Ranking nanobody mutants against a Mesonia thioredoxin family protein

The target is a thioredoxin family protein from Mesonia.

Target sequence: MRLVDIKQKIDKGQPLLFYFSGKQCSVCHSLKPKIRAAVTENFPKMEFLEIAAEMHPEIAAHFQVFQVPCLLVFLNQKEYIRKGGNVSVHVFINEVKRLYTLYEQMKSD

Starting nanobody, numbered sequentially along the chain: QVQLQESGGGLVQAGGSLRLSCAASGYTFSTYSSAWYRQAPGKEREFVAAISSGGSTYYADSVKGRFTISRDNAKNTVYLQMNSLKPEDTAVYYCAAFRIGTSSSDAYWGQGTQVTVSS

This is the structural model for those sequences.
């Protein structure tokens, strides 16, 4: 996936979670299935996108992502959440729930 | 200790050119990717260009075709050649060096150099 494709997804304004991972990152490997499952269960309109940061230095540079794991949440074309390093899944999901609920309220015509 | 020192900024007429340099020390330059970012007054810092440790280059759409990033591993230096400059290019330009880490940031930043493009 190229940087232009990522920008086009953001421009559409739908909820996005970018999951930045690394080849040698055991924490990334154990965290990913927990986050993916929680997103599927709680945020049906949110797209989950994994980005292998070493394979996409241009994407990592664009978003200023310099450590992994790093989770970015976009709503209405804007970054609202950035979490890196030691991520509590429960805390992160609750934070996303609050913003996602506001997004759904604002989306109504 | 790590240092990134930008130079080559200044005042230039629209349509003109400038070449920015970023001299690096205190780390193994050849294993890092390098990038240029810029920040105009009242705006968020934005990506300009990057060059991987292997030499692959990437550009923001707004500068593609006008700017060229390059590196010289013998001199531990990253360059940004800026041609066909526009008033919209006015900003502080920052050099960064990065390598993805798992527990701490492996990113280093310079102090920035001012570029002002007058009409």
């Amino acid at each position: 996936m190229r940087l232009v494709d990522i920008k086009q997804k953001i421009d559409k304004g739908q909820p996005l979670l970018f999951y930045f991972s690394g080849k040698q990152c055991s924490v990334c490997h154990s965290l990913k299935p927990k986050i993916r499952a929680a997103v599927t269960e709680n945020f049906p309109k949110m797209e989950f996108l994994e980005i292998a940061a070493e394979m996409h230095p241009e994407i990592a540079a664009h978003f200023q992502v310099f450590q992994v794991p790093c989770l970015l949440v976009f709503l209405n074309q804007k970054e609202y959440i950035r979490k890196g390093g030691n991520v509590s899944v429960h805390v992160f999901i609750n934070e996303v729930k609050r913003l996602y609920t506001l997004y759904e309220q604002m989306k109504s015509d | 200790q790590v240092q990134l020192q930008e130079s080559g900024g200044g005042l230039v007429q629209a349509g003109g050119s400038l070449r920015l340099s970023c001299a690096a020390s205190g780390y193994t330059f050849s294993t890092y990717s390098s990038a240029w970012y810029r920040q105009a007054p009242g705006k968020e810092r934005e990506f300009v260009a990057a060059i991987s440790s292997g030499g692959s280059t990437y550009y923001a759409d707004s500068v593609k075709g006008r700017f060229t990033i390059s590196r010289d591993n013998a001199k531990n230096t990253v360059y940004l050649q800026m041609n066909s400059l526009k008033p919209e290019d006015t900003a502080v330009y920052y050099c960064a060096a990065f390598r993805i880490g798992t527990s701490s940031s492996d990113a280093y930043w310079g102090q920035g150099t001012q570029v002002t493009v007058s009409s």

Every structure and every shift in binding described here comes from computation, and none has been checked by experiment.

Problem: The binder's Ala107, in CDR3, rests against target Phe66. If we mutate alanine 107 to phenylalanine, does the predicted hold on the target change?

Solution: Yes, it weakens greatly, and the starting design remains the baseline. No reliable pose emerges; a second ring may crowd target Phe66.

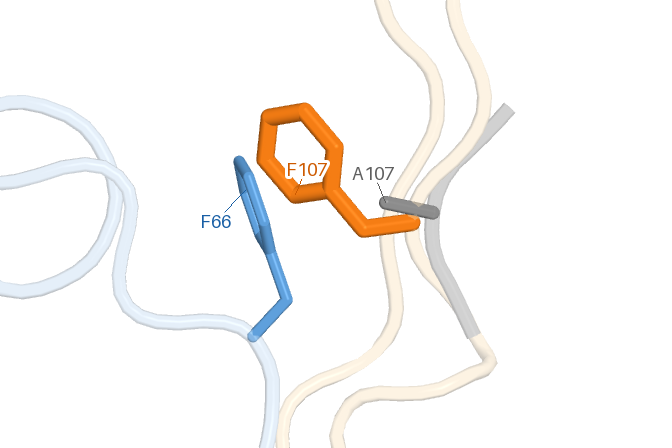
Alanine 107 to phenylalanine, overlaid on the earlier pose, with the old side chain gray, the new one orange and target Phe66 blue. Dashes in these pictures mark polar contacts in a single prediction; the description keeps to bonds found in a majority of the models.

Problem: In CDR3, Ile100 contacts target Ala53, Phe66 and Val68, and the binder's Gly101 grazes that valine. Would a mutant with isoleucine 100 to alanine and glycine 101 to tryptophan be preferred over the baseline?

Solution: No, the baseline is predicted to bind better. The mutant's placement is uncertain; lost hydrophobic contact or added bulk could be responsible.

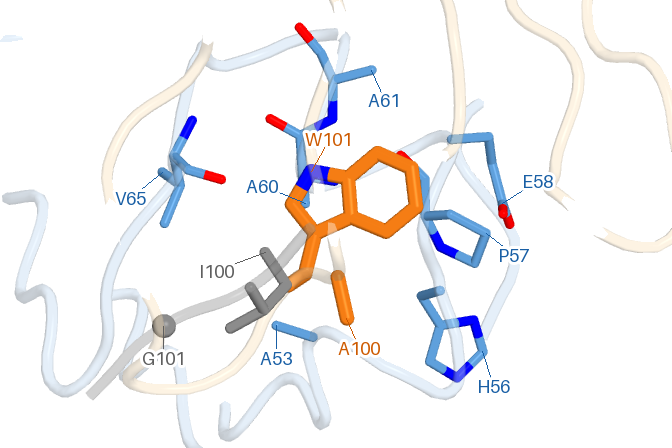
Isoleucine 100 to alanine and glycine 101 to tryptophan, overlaid on the earlier pose near target Ala53, Pro57 and Val65.

Problem: CDR2's Tyr58 lies against target Glu58, and CDR3's Arg99 brushes target Phe66. Does mutating tyrosine 58 to lysine and arginine 99 to methionine reduce predicted affinity?

Solution: Yes, computed affinity drops sharply, with no dependable pose. Lysine might pair with the glutamate, but losing the ring or the arginine may cost more.

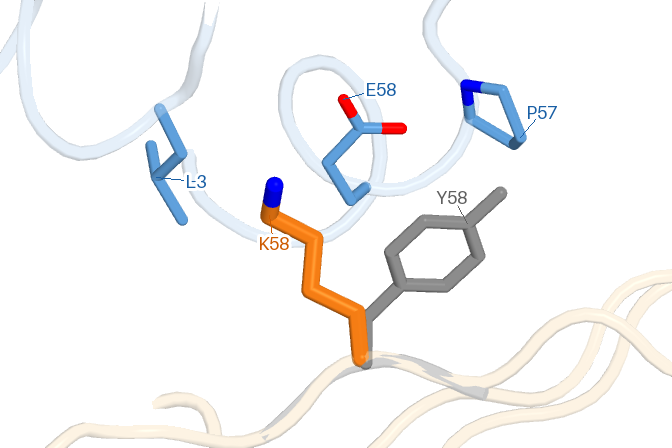
Tyrosine 58 to lysine, overlaid on the earlier pose near target Leu3, Pro57 and Glu58.

Problem: The binder's Arg99 skims target Phe66, while its Ile100 covers that ring and target Ala53 and Val68. With arginine 99 to proline and isoleucine 100 to valine, would modelled binding suffer?

Solution: Yes, it is predicted to suffer badly. The contacts are unresolved, though proline could distort CDR3 and valine offers less reach.

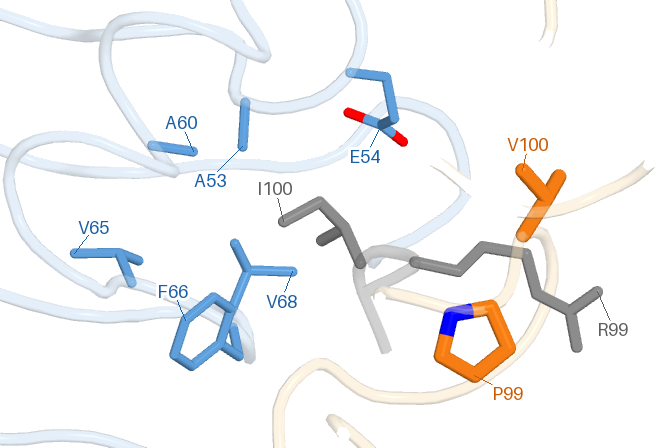
Arginine 99 to proline and isoleucine 100 to valine, overlaid on the earlier pose near target Ala53, Phe66 and Val68.

Problem: CDR3's Phe98 and Ala107 both touch target Phe66, and the former also meets target Ala61. How should a mutant with phenylalanine 98 to tryptophan and alanine 107 to proline rank against the baseline?

Solution: Above it in predicted binding, so both mutations enter the baseline. The new residues keep the same partners and may cover them more fully, though their contributions cannot be separated here.

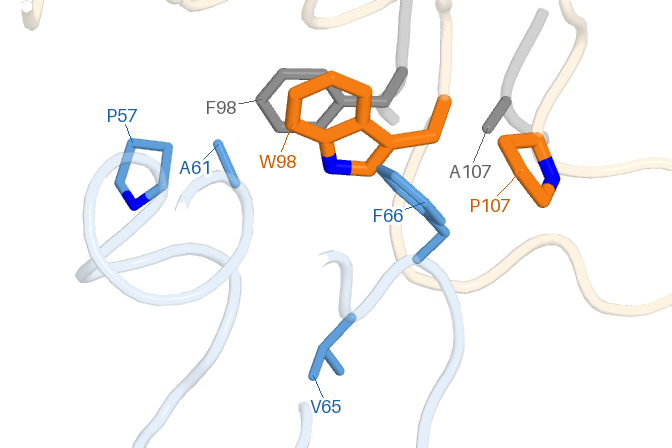
Phenylalanine 98 to tryptophan and alanine 107 to proline, beside target Ala61 and Phe66.

Problem: The binder's Tyr58 now touches target Pro57 as well as Glu58. If we mutate tyrosine 58 to asparagine, does the modelled binder hold on any differently?

Solution: Yes, its predicted grip is far weaker, and its pose is uncertain. A short amide probably cannot replace the broad surface of the ring.

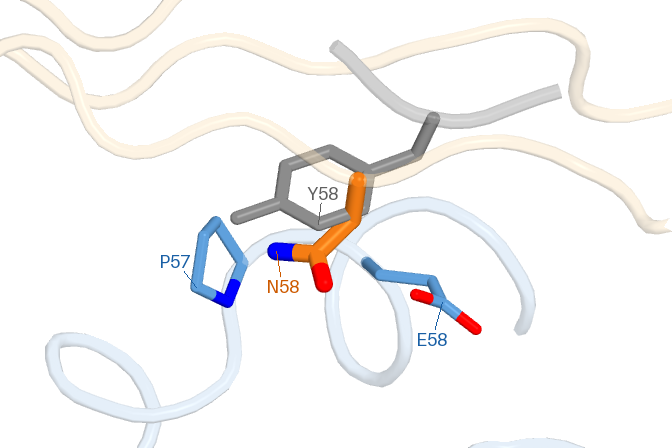
Tyrosine 58 to asparagine, beside target Pro57 and Glu58.

Problem: CDR3's Trp98 sits against target Ala61 and Phe66. Would the tryptophan 98 to methionine mutant be preferred over the baseline?

Solution: No, the baseline is expected to bind far better. The mutant has no trustworthy pose, but the result suggests that this patch favors a broad ring over a flexible hydrophobic chain.

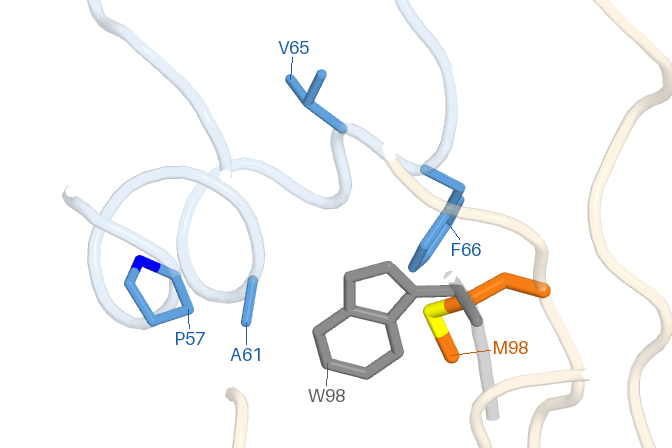
Tryptophan 98 to methionine, beside target Ala61 and Phe66.

Problem: The binder's Tyr58 meets target Pro57 and Glu58, and its Pro107 meets target Phe66. Does mutating tyrosine 58 to asparagine and proline 107 to isoleucine lower computed affinity?

Solution: Yes, predicted affinity falls steeply, leaving no clear pose. The asparagine is very costly alone, so this says little about isoleucine.

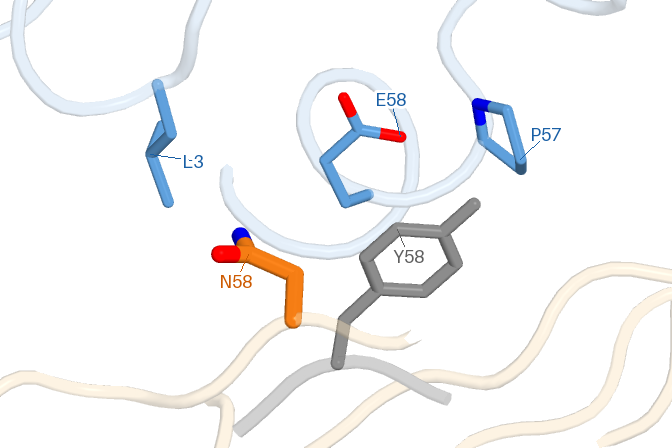
Tyrosine 58 to asparagine, near target Leu3, Pro57 and Glu58.

Problem: CDR1's Thr31 has no stable target contact, while CDR3's Trp98 touches target Ala61 and Phe66. With threonine 31 to serine and tryptophan 98 to phenylalanine, would predicted binding suffer?

Solution: Yes, it is expected to weaken. The binder's Phe98 keeps target Phe66 but loses Ala61. Since the serine also lacks a lasting contact, the smaller ring is the likelier cause.

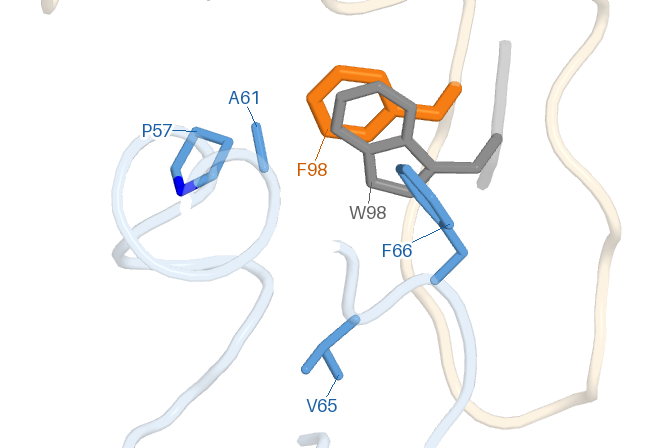
Tryptophan 98 to phenylalanine, beside target Ala61 and Phe66.

Problem: CDR2's Tyr58 leans on target Pro57 and Glu58. Where should the tyrosine 58 to leucine mutant rank?

Solution: Below the baseline in computed binding. Leucine keeps target Glu58 and picks up Leu3 but loses Pro57. Aromatic rings often stack well on proline, which may explain the preference.

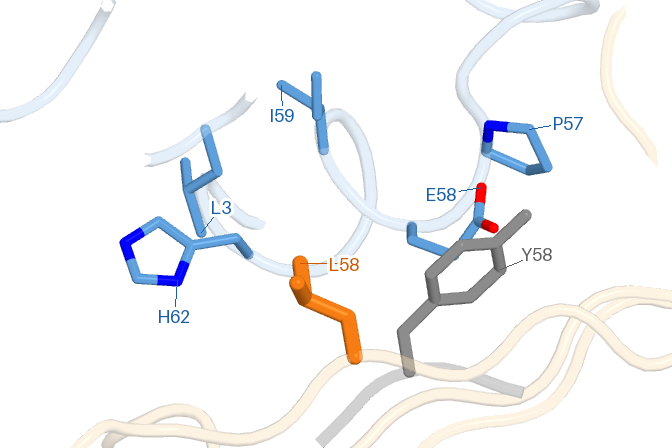
Tyrosine 58 to leucine, near target Leu3, Pro57 and Glu58.

Problem: The binder's Tyr58 contacts target Pro57 and Glu58, whereas CDR3's Asp106 has no consistent target partner. If we mutate tyrosine 58 to histidine and aspartate 106 to tyrosine, does the predicted hold change?

Solution: Yes, it loosens greatly, and the model cannot place the binder reliably. Histidine's smaller, more polar ring may be a poor substitute, but either mutation could contribute.

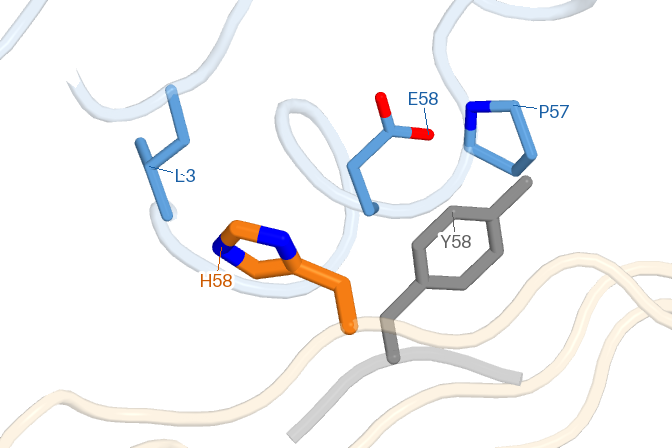
Tyrosine 58 to histidine, near target Leu3, Pro57 and Glu58.

Problem: CDR3's Ile100 now touches target Ala53, Glu54, Phe66 and Val68; the binder's Asp106 makes no lasting target contact. Would a mutant with isoleucine 100 to valine and aspartate 106 to alanine be preferred?

Solution: No, the baseline is predicted to bind better. Valine retains only target Ala53, and the new alanine merely grazes target Gln67. Valine's shorter reach probably explains the loss.

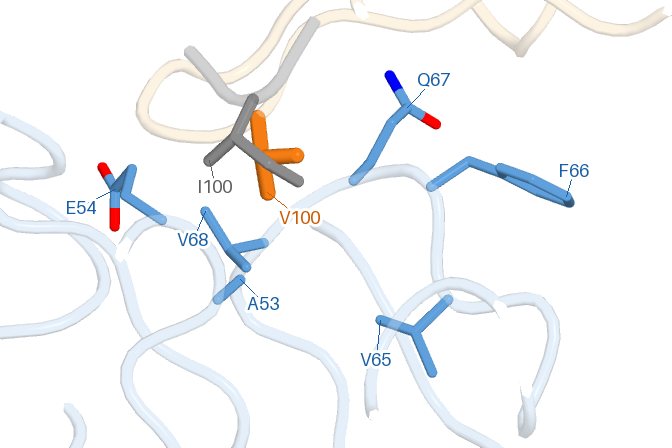
Isoleucine 100 to valine, near target Ala53, Phe66 and Gln67.

Problem: The binder's Ile100 bridges target Ala53 and Glu54 in a helix and Phe66 and Val68 in a loop. Does isoleucine 100 to valine alone reduce modelled affinity?

Solution: Yes, predicted affinity drops greatly, with no settled pose. Removing one methylene apparently breaks the bridge. The contacts do not explain why the preceding double mutant loses less.

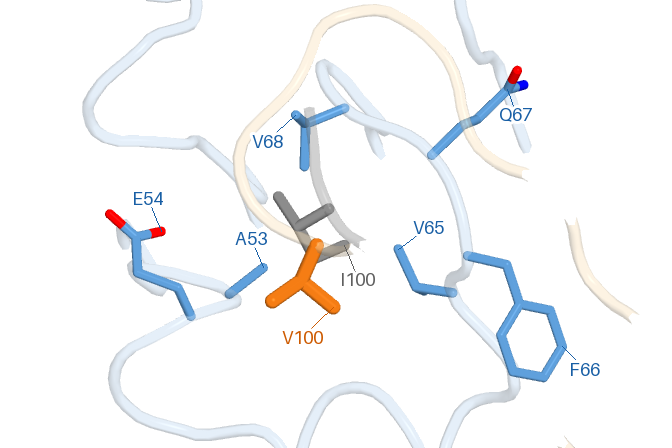
Isoleucine 100 to valine, near target Ala53, Glu54, Phe66 and Val68.

Problem: CDR3's Pro107 rests on target Phe66. If we mutate proline 107 to phenylalanine, would computed binding suffer?

Solution: Yes, it is predicted to suffer severely, and the pose is doubtful. As in the starting design, a rigid aromatic ring here probably fits poorly against target Phe66.

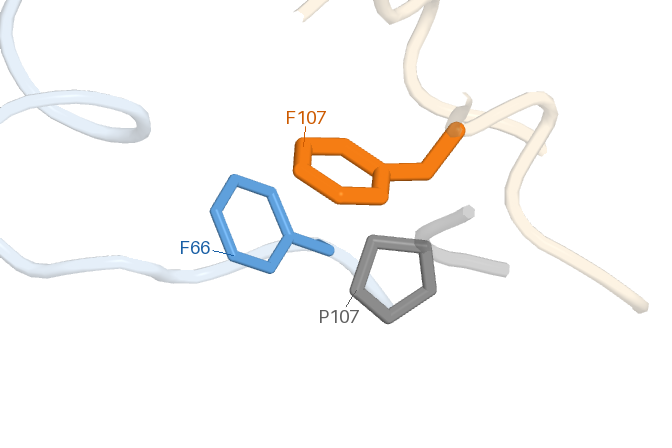
Proline 107 to phenylalanine, beside target Phe66.

Problem: The binder's Ile100 contacts target Ala53, Glu54, Phe66 and Val68, and its Pro107 shares target Phe66. How should a mutant with isoleucine 100 to tyrosine and proline 107 to leucine rank?

Solution: Above the baseline in predicted binding, and both mutations carry forward. Tyrosine keeps isoleucine's partners, adds target Gln67 and hydrogen bonds to the backbone of target Val65, while leucine stays on target Phe66. The binder's Thr102 and Ser105 also reach target Gln24 and Gln67, respectively. Tyrosine's ring and hydroxyl plausibly help, but neither mutation is tested alone.

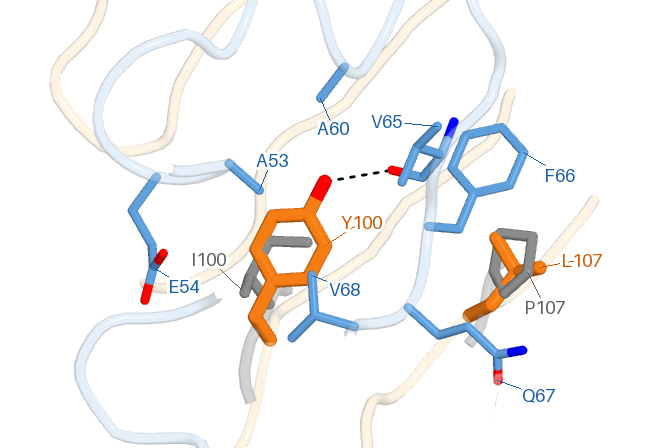
Isoleucine 100 to tyrosine and proline 107 to leucine, near target Ala53, Val65, Phe66 and Gln67.

Problem: CDR3's Trp98 touches target Ala61 and Phe66, and its Ser105 touches target Gln67. If we mutate tryptophan 98 to leucine and serine 105 to valine, does the modelled hold differ?

Solution: Yes, it is predicted to be much weaker, with no credible pose. Losing the large ring is a likely cause, consistent with other replacements there, although valine may contribute.

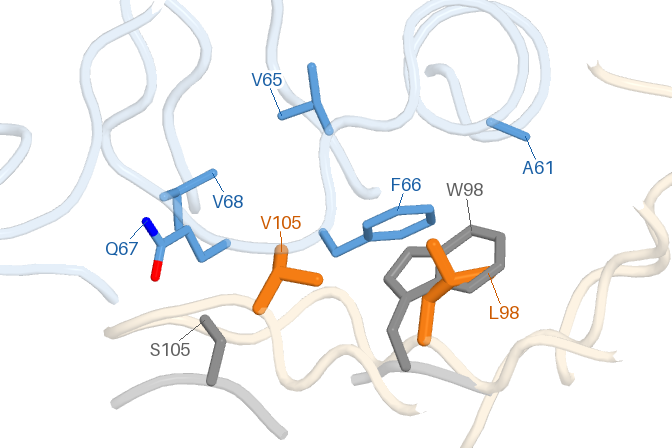
Tryptophan 98 to leucine and serine 105 to valine, overlaid on the earlier pose near target Ala61, Phe66 and Gln67.

Problem: CDR2's Ala50 lightly brushes target Ala61. Would the alanine 50 to leucine mutant be preferred over the baseline?

Solution: Yes, it is predicted to bind far better and becomes the baseline. Leucine settles against target Pro57 and Ala61, probably filling a gap beside this nonpolar stretch of helix.

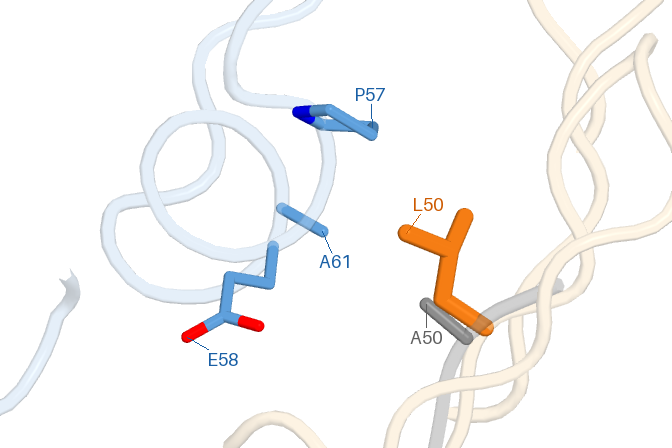
Alanine 50 to leucine, beside target Pro57, Glu58 and Ala61.

Problem: CDR3's Tyr100 contacts target Ala53, Glu54 and Val65 through Val68, hydrogen bonding to the Val65 backbone. Does tyrosine 100 to arginine reduce predicted affinity?

Solution: Yes, computed affinity declines. Arginine keeps only target Ala53, and the binder's Leu50 and Trp98 both lose target Ala61. Despite the nearby glutamate, positive charge apparently cannot replace tyrosine's fit.

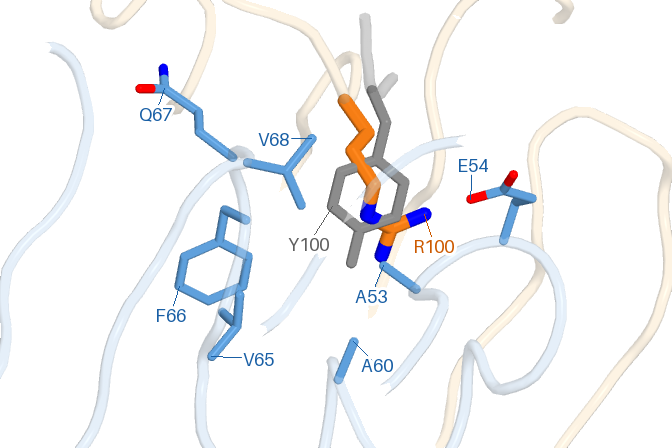
Tyrosine 100 to arginine, near target Ala53, Glu54, Val65 and Phe66.

The best design, predicted to bind far better than the start, combines alanine 50 to leucine, phenylalanine 98 to tryptophan, isoleucine 100 to tyrosine and alanine 107 to leucine. Its interface is modelled with confidence.

Final sequence: QVQLQESGGGLVQAGGSLRLSCAASGYTFSTYSSAWYRQAPGKEREFVALISSGGSTYYADSVKGRFTISRDNAKNTVYLQMNSLKPEDTAVYYCAAWRYGTSSSDLYWGQGTQVTVSS

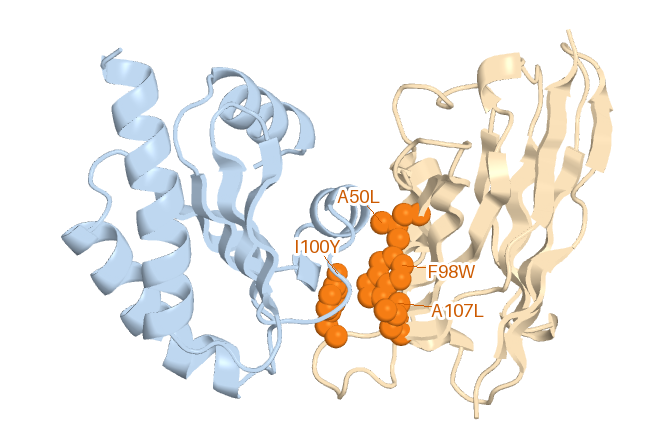
The final complex, with the target pale blue, the binder pale orange and side chains that differ from the start as orange spheres.

The predictions favor a binder that covers the target's helical surface from Ala53 to His62 and the adjoining loop around Phe66 with aromatic and hydrophobic side chains. In CDR3, that means broad Trp98 across target Ala61 and Phe66, Tyr100 spanning helix and loop with a hydrogen bond to the target backbone, and a nonaromatic residue such as Leu107 beside target Phe66. In CDR2, Leu50 supplies bulk against target Pro57 and Ala61, while Tyr58 lays a ring on target Pro57 and Glu58.

The framework also takes part, although no mutant tests it. Its Tyr37 hydrogen bonds to the backbone of target Ala61, its Arg45 hydrogen bonds to target Gln64, its Phe47 meets target Ala61 and His62, and its Trp109 meets target Phe66.

In the binder, the predictions argue against replacing Tyr58, shrinking Trp98, placing valine or arginine at position 100, or putting phenylalanine at position 107.